User: What is the target, and where does the antibody meet it?

Expert: It is a TPR domain-containing protein from Brachyspira, possibly just one domain. The site joins a helix and loop with the C-terminal stretch. All structures and binding outcomes here are computational estimates, not measurements.

User: The target sequence is MVNLKELFIIHKKAFKAFEDKNYNEASFQYKVLLTLLEENKEYINDYADLKLSIESNIELCNKIENFF
The starting Fv is VH: QVQLQESGPGLVKPSETLSLTCTVSGGSGLIRNYVWGWIRQPPGKGLEWIGSIDYSGESEYNPSLKSRVTISVDTSKNQFSLKMNSMTAADTAVYYCARLEKGDYDRRRRRNSRPFDYWGQGTLVTVSS VL: QSALTQPPSVSGAPGQRVAISCTGSSANISAGNSVHWYQQLPRTAPKLLIYGNDKRPSGVPDRFSGSQSGTSASLVITGLQPEDEADYFCQSADYSLPTIVFGTGTKVTVL

This is the structural model for those sequences.
Amino acid sequence: MVNLKELFIIHKKAFKAFEDKNYNEASFQYKVLLTLLEENKEYINDYADLKLSIESNIELCNKIENFF
Amino acid sequence: QVQLQESGPGLVKPSETLSLTCTVSGGSGLIRNYVWGWIRQPPGKGLEWIGSIDYSGESEYNPSLKSRVTISVDTSKNQFSLKMNSMTAADTAVYYCARLEKGDYDRRRRRNSRPFDYWGQGTLVTVSS
Amino acid sequence: QSALTQPPSVSGAPGQRVAISCTGSSANISAGNSVHWYQQLPRTAPKLLIYGNDKRPSGVPDRFSGSQSGTSASLVITGLQPEDEADYFCQSADYSLPTIVFGTGTKVTVL
Repeated sequence: MVNLKELFIIHKKAFKAFEDKNYNEASFQYKVLLTLLEENKEYINDYADLKLSIESNIELCNKIENFF
Repeated sequence: QVQLQESGPGLVKPSETLSLTCTVSGGSGLIRNYVWGWIRQPPGKGLEWIGSIDYSGESEYNPSLKSRVTISVDTSKNQFSLKMNSMTAADTAVYYCARLEKGDYDRRRRRNSRPFDYWGQGTLVTVSS
Repeated sequence: QSALTQPPSVSGAPGQRVAISCTGSSANISAGNSVHWYQQLPRTAPKLLIYGNDKRPSGVPDRFSGSQSGTSASLVITGLQPEDEADYFCQSADYSLPTIVFGTGTKVTVL
């Protein structure tokens, strides 16, 4: 339970940064989130889906920053 | 002053592949922090972004064209190129190369959308039997 | 269809004011998603006219101005001159795809 609390906090930070169009910060927070997800994967039922979603968001942030 | 110039054939047969090259001269040529794009304009119609490429060779494409478009870069020649497969009459257009400006950030690092600040003269490509 | 909507044409006499609208959606025109404008003189390439909603590149006369509000943008030409007869295009990005979107274009005619 304590491990999942930090995941939730970082996810909210990433999402807020994304909604504010701060894509550098959003990408950074999603990478932190991905690391925490990997460290806690045995406690996470939706691990594969969450990993794909986080990776997709990192890629989108990078595309926007680099090409748009 | 940076200058862009398109080169390639003006006539392409249906189903064949279009191949265009943009040569960048003046200024510092192809610069690491700029992105380089292809835009087309059918006669009497509007502008459509095809795709863009950076100095490292990473590219992004208009989703509606992505399946048949490849953009490449040759930094040693200050050139980037467009290949578009399976050409049809609907692809008849003036093709422009252009530079996507570096863009800026606000104090919170929020990205602002980027303009195309320099354009080539354009080259007409006609797709005809 | 990700085009931004512009009127097909506007006209005015020399010295008059004309305005060109550019209408999008929250996906492509908003705070932090600026609109740029291009002038395309007959048989020439587009040229950047206004960027970042309201900024003029060096060499663009101050009779050209831009603004953005909500999901729309506007280009205004005051003191209309014969050489302003051209096509005008707006442009932004759609960050949700992502893609670059252009407006449908507006032909300005000087009477």
Which residues form the site?

Expert: Asp20 to Asn24, Leu60, and Lys63 to Phe68. Numbering is sequential along each chain. Antibody residues carry VH or VL; unlabelled ones are the target's. Each design is compared with the template, the best so far.

User: VH Glu60 salt-bridges Lys63 and contacts Phe67 and Phe68, while VL Tyr95 lies against Tyr23, Ile64 and Phe68. Is valine in place of VH Glu60, with glutamine in place of VL Tyr95, favourable?

Expert: It looks neutral in the prediction, so the template stays. Valine keeps the packing without the salt bridge. Glutamine trades packing for hydrogen bonds to Lys21 and Tyr23, perhaps offsetting the losses.

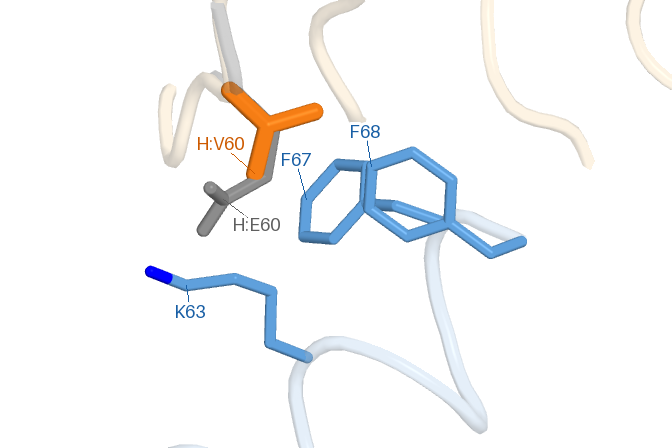
Valine in place of VH Glu60 near Lys63, Phe67 and Phe68, with the old side chain gray, the new orange and the target blue. Throughout, dashed lines are the polar contacts of just the one model drawn; only those that persist from model to model count as bonds in the text.

User: In CDR-H3, VH Arg111 pairs backbones with Lys21, contacts Tyr23 and salt-bridges Glu65; VH Asn112 grazes Phe68. Does histidine in place of VH Arg111, with glutamine in place of VH Asn112, raise affinity?

Expert: Yes, predicted affinity improves, and this becomes the template. Histidine keeps the backbone pairing and Tyr23 contact, hydrogen-bonds to Glu65 and adds Ile64. Glutamine remains peripheral. A compact polar ring may fit better here, though both mutations arrive together.

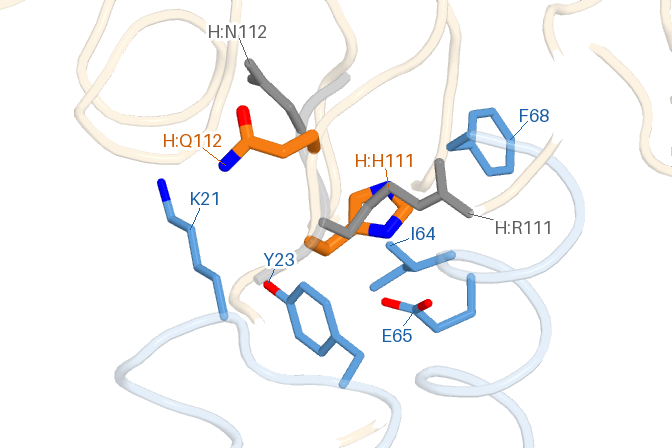
Histidine and glutamine in place of VH Arg111 and VH Asn112, with Lys21, Tyr23, Ile64, Glu65 and Phe68.

User: VH Arg108 brushes Asn22, and VL Asn33 brushes Lys21. Is a design with isoleucine in place of VH Arg108 and tyrosine in place of VL Asn33 stronger?

Expert: No, it is predicted to be far weaker, with no reliable placement on the target. Such slight contacts don't explain that.

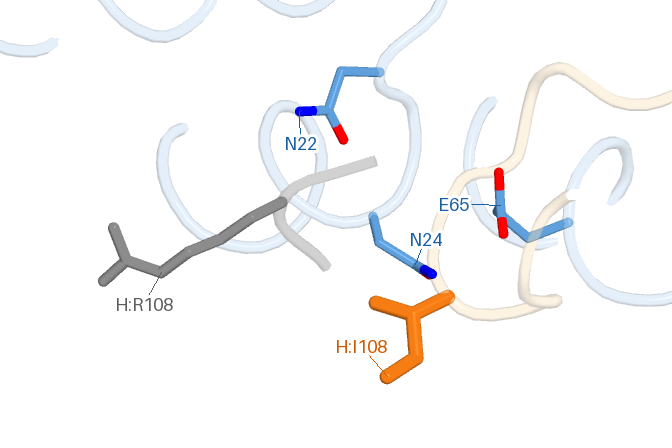
Isoleucine in place of VH Arg108, overlaid near Asn22, Asn24 and Glu65.

User: In CDR-H2, VH Ser52 just reaches Phe67, and VH Glu58 rests against it. Should aspartate in place of VH Ser52, with valine in place of VH Glu58, bind worse?

Expert: Yes, far worse in the prediction, and no dependable complex emerges. Burying a charge beside Phe67 could be costly, but valine may share the blame.

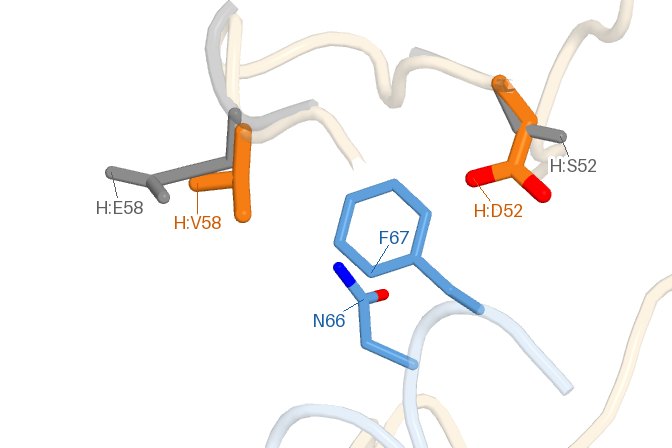
Aspartate and valine in place of VH Ser52 and VH Glu58, overlaid near Asn66 and Phe67.

User: VH Arg109 skims Asn22, and VL Tyr95 now contacts Lys21, Tyr23 and Ile64. Does glycine in place of VH Arg109, with phenylalanine in place of VL Tyr95, damage the interface?

Expert: Yes, predicted binding suffers badly. The antibody shifts, taking the phenylalanine to Asn24, Glu65 and Phe68, and VH Arg110 leaves Asp20 and Lys21. Glycine may loosen CDR-H3, though the missing hydroxyl could also matter.

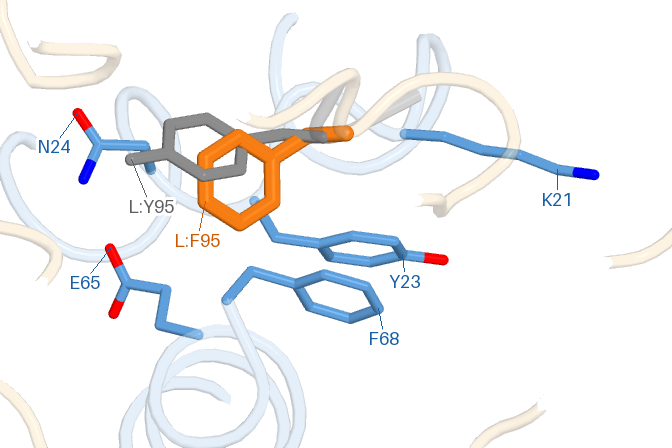
Phenylalanine in place of VL Tyr95, overlaid near Lys21, Tyr23, Asn24, Glu65 and Phe68.

User: VH Leu100 contacts Phe67, and VH His111 spans Lys21, Tyr23, Ile64 and Glu65. Would you keep phenylalanine in place of VH Leu100 with isoleucine in place of VH His111?

Expert: Drop it; predicted binding falls sharply, and the placement is uncertain. Isoleucine's side chain cannot hydrogen-bond to Glu65, and the larger phenylalanine might crowd Phe67.

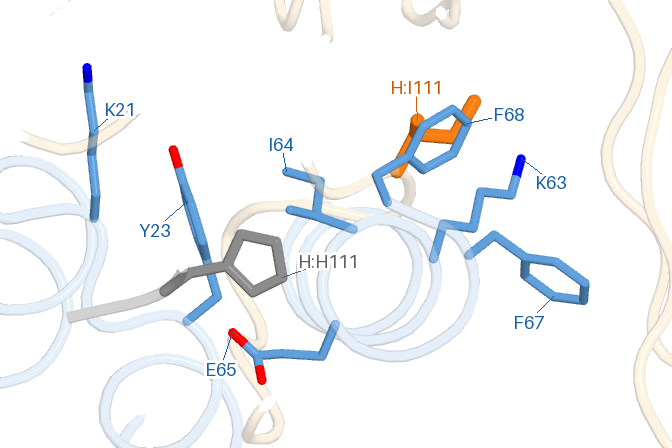
Isoleucine in place of VH His111, overlaid near Lys21, Tyr23, Ile64 and Glu65.

User: In CDR-L3, VL Thr99 grazes Phe68, and VL Ile100 sits against it. Is isoleucine in place of VL Thr99, with phenylalanine in place of VL Ile100, favourable or unfavourable?

Expert: Favourable in the prediction, and this becomes the template. Isoleucine stays marginal, while phenylalanine meets Phe68 and VH Glu60 lets go of it. Aromatic packing plausibly helps, but neither mutation is tested alone.

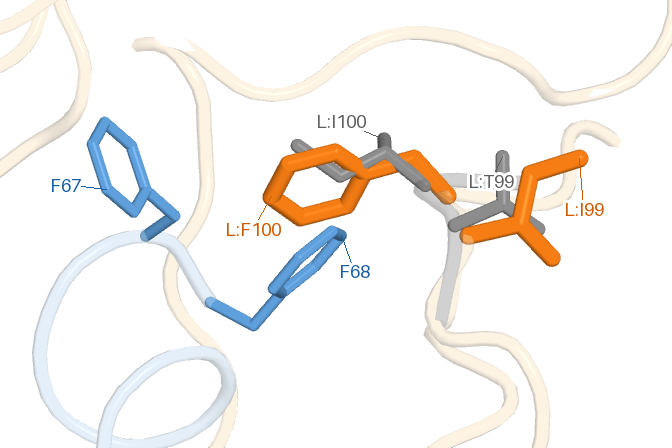
Isoleucine and phenylalanine in place of VL Thr99 and VL Ile100, with Phe67 and Phe68.

User: VL Asn33 now hydrogen-bonds to Lys21, and VL Tyr95 covers Lys21, Tyr23 and Ile64. Does glycine in place of VL Asn33, with histidine in place of VL Tyr95, gain affinity?

Expert: No, predicted affinity falls. Histidine keeps Tyr23 and Ile64 and hydrogen-bonds to the former, but glycine makes no stable contact, and VL Ala31 also releases Lys21. A looser hold on that lysine is a likely cause.

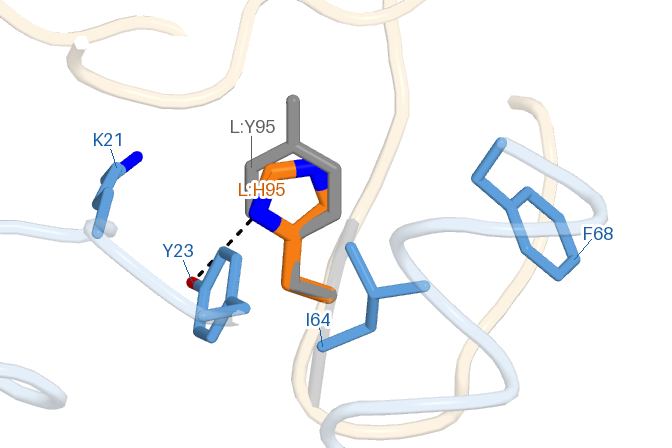
Histidine in place of VL Tyr95, with Lys21, Tyr23, Ile64 and Phe68.

User: VH Arg32 has no lasting target contact, while VH His111 now reaches Phe68 too. Is serine in place of VH Arg32, with arginine in place of VH His111, stronger than the template?

Expert: No, it is predicted to be much weaker. Arginine regains the Glu65 salt bridge but misses Ile64 and Phe68, and serine stays out of contact. Fit may outweigh charge here, although serine could act indirectly.

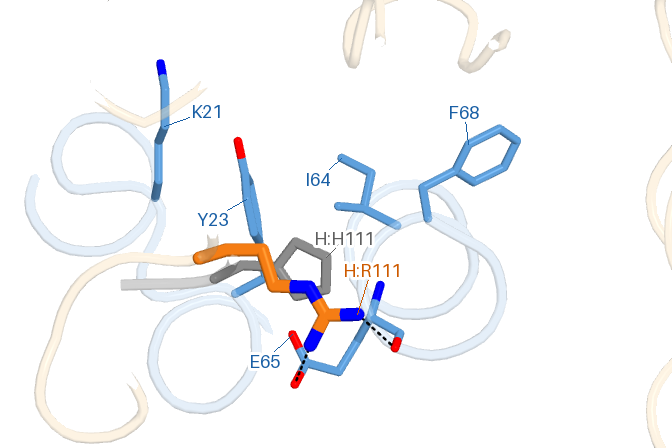
Arginine in place of VH His111, with Lys21, Tyr23, Ile64, Glu65 and Phe68.

User: VH His111 links both parts of the site, and VL Phe100 meets Phe68. Should asparagine in place of VH His111, with valine in place of VL Phe100, bind worse?

Expert: Yes, far worse as modelled, and the antibody moves. Asparagine holds Lys21 and Tyr23 but loses Ile64, Glu65 and Phe68; valine still contacts Phe68. Both may be too small to fill the space.

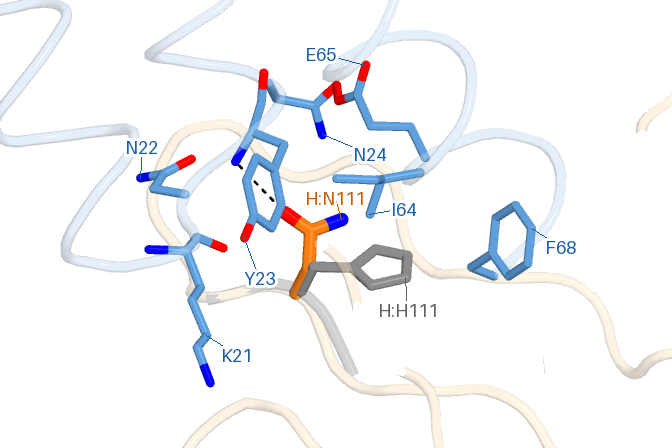
Asparagine in place of VH His111, with Lys21, Tyr23, Ile64, Glu65 and Phe68.

User: VH Glu58 contacts Phe67, and VL Pro98 nestles among Leu60, Lys63, Ile64 and Phe68. Does aspartate in place of VH Glu58, with leucine in place of VL Pro98, harm the interface?

Expert: Yes, predicted binding suffers. Aspartate keeps Phe67, but leucine misses Lys63. Despite new bonds to Asn22 and Asn66, VL Ala31, VL Asn33 and VL Tyr95 all lose Lys21. Proline's rigidity may help position the VL loops.

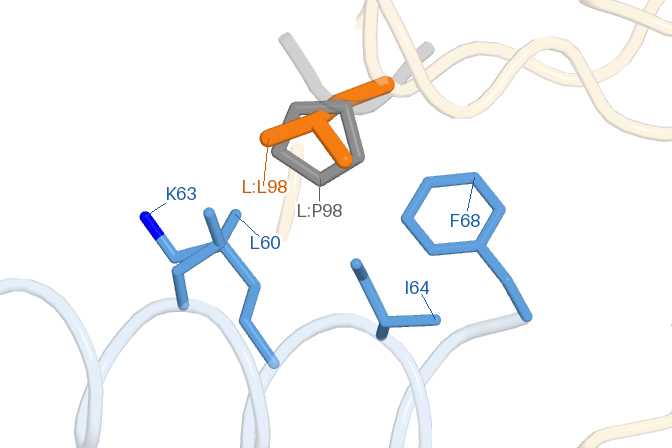
Leucine in place of VL Pro98, with Leu60, Lys63, Ile64 and Phe68.

User: VH Arg109 skims Asn22, and VL Ile99 skims Phe68. Would you keep glycine in place of VH Arg109 with threonine in place of VL Ile99?

Expert: Drop it; predicted binding is far poorer. Threonine stays marginal, but the antibody shifts and glycine's backbone bonds to Lys31. Both designs with this glycine move, suggesting that it unsettles CDR-H3.

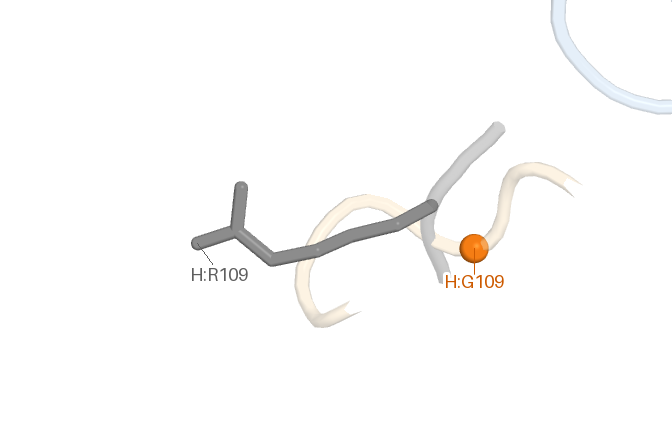
Overlay of glycine in place of VH Arg109, with no target residue close enough to draw.

User: VH Arg109 lies at the edge of Asn22, and VL Ala93 at the edge of Phe68. Is phenylalanine in place of VH Arg109, with leucine in place of VL Ala93, favourable?

Expert: It looks neutral in the prediction, so the template stays. Phenylalanine grazes Lys21 and Asn22, so arginine's charge seems dispensable. Leucine gains packing against Phe68, perhaps offset by VH Leu100 leaving Phe67 and VH His111 losing its Glu65 hydrogen bond.

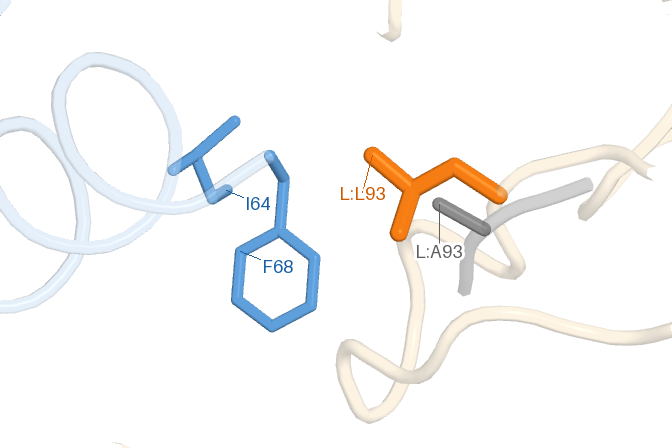
Leucine in place of VL Ala93, with Ile64 and Phe68.

User: VL Ser30 hydrogen-bonds to Lys21, and VL Ile99 brushes Phe68. Does asparagine in place of VL Ser30, with proline in place of VL Ile99, raise affinity?

Expert: No, predicted affinity drops steeply, with no trustworthy bound structure. Asparagine could disturb the Lys21 bond, or consecutive prolines could distort CDR-L3.

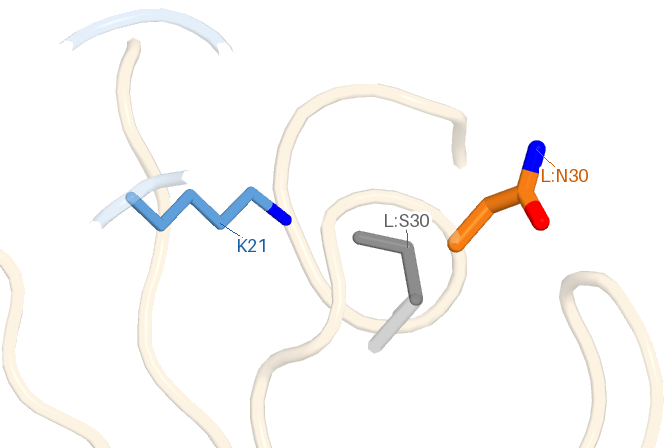
Asparagine in place of VL Ser30, overlaid near Lys21.

User: VH Val35 rests against Phe67, which VH Ser52 just reaches. Is leucine in place of both VH Val35 and VH Ser52 stronger?

Expert: No, it is predicted to be weaker. Both leucines contact Phe67, but VH Asp54 and VH Leu100 lose it, and VH Arg114 loses its bond to Asn66. The extra bulk seems to displace existing contacts.

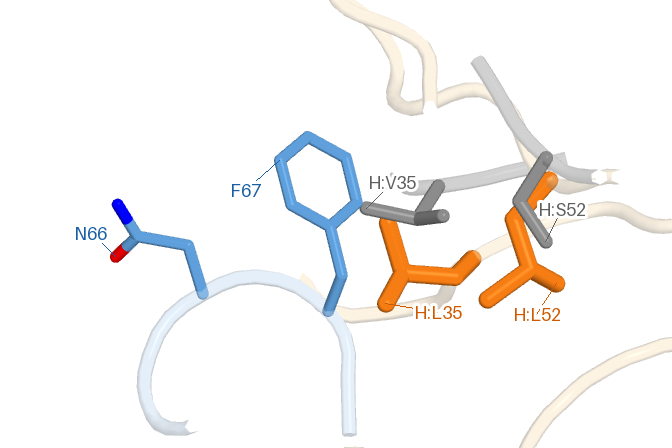
Leucines in place of VH Val35 and VH Ser52, with Asn66 and Phe67.

User: VH Arg114 hydrogen-bonds to the backbones of Glu65, Asn66 and Phe68, and VL Gly32 grazes Lys21. Should alanine in place of VH Arg114, with phenylalanine in place of VL Gly32, bind worse?

Expert: Yes, far worse in the prediction, with no convincing placement. Alanine lacks arginine's side-chain hydrogen-bond donors, and phenylalanine may crowd Lys21.

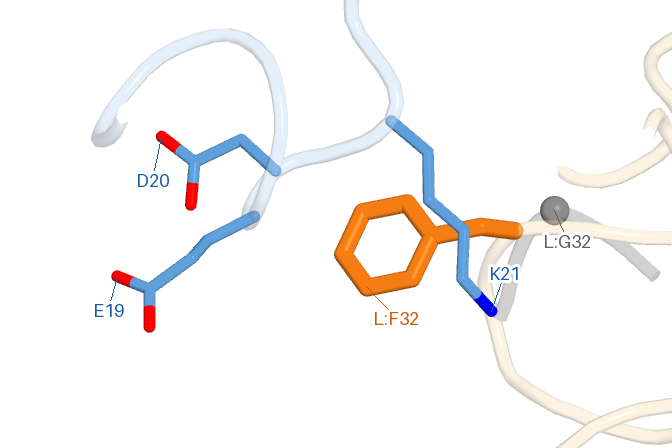
Phenylalanine in place of VL Gly32, overlaid near Glu19, Asp20 and Lys21.

User: Which design is best overall?

Expert: The template carrying VH His111, VH Gln112, VL Ile99 and VL Phe100. It is predicted to bind far better than the start, with moderate confidence in its interface.

Its sequence is VH: QVQLQESGPGLVKPSETLSLTCTVSGGSGLIRNYVWGWIRQPPGKGLEWIGSIDYSGESEYNPSLKSRVTISVDTSKNQFSLKMNSMTAADTAVYYCARLEKGDYDRRRRHQSRPFDYWGQGTLVTVSS VL: QSALTQPPSVSGAPGQRVAISCTGSSANISAGNSVHWYQQLPRTAPKLLIYGNDKRPSGVPDRFSGSQSGTSASLVITGLQPEDEADYFCQSADYSLPIFVFGTGTKVTVL

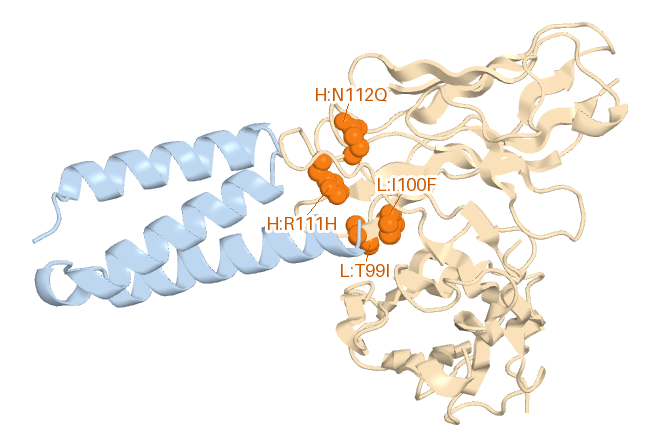
The final complex, with the target pale blue, the binder pale orange and side chains that differ from the start as orange spheres.

User: What does this target want from a binder?

Expert: With mutations always paired, individual roles are inferences. The predictions favour snug packing around the target's terminal phenylalanines: VH Val35 and VH Leu100 against Phe67, and aromatic VH Trp49 and VL Phe100 with rigid VL Pro98 against Phe68. They favour a compact polar ring, VH His111, bridging Lys21 and Tyr23 to Ile64, Glu65 and Phe68, with VH Arg114 donating hydrogen bonds to the nearby target backbone. Lys21 suits hydrogen bonds from VL Ser30, VL Asn33 and the VL Ala31 backbone, with VL Tyr95 alongside.

Salt bridges to Lys63 and Glu65 appear less important than fit. The predictions argue against extra bulk or buried charge beside Phe67, glycine in place of VH Arg109, replacing VH His111 with arginine, asparagine or isoleucine, and stripping hydrogen bonds from Lys21.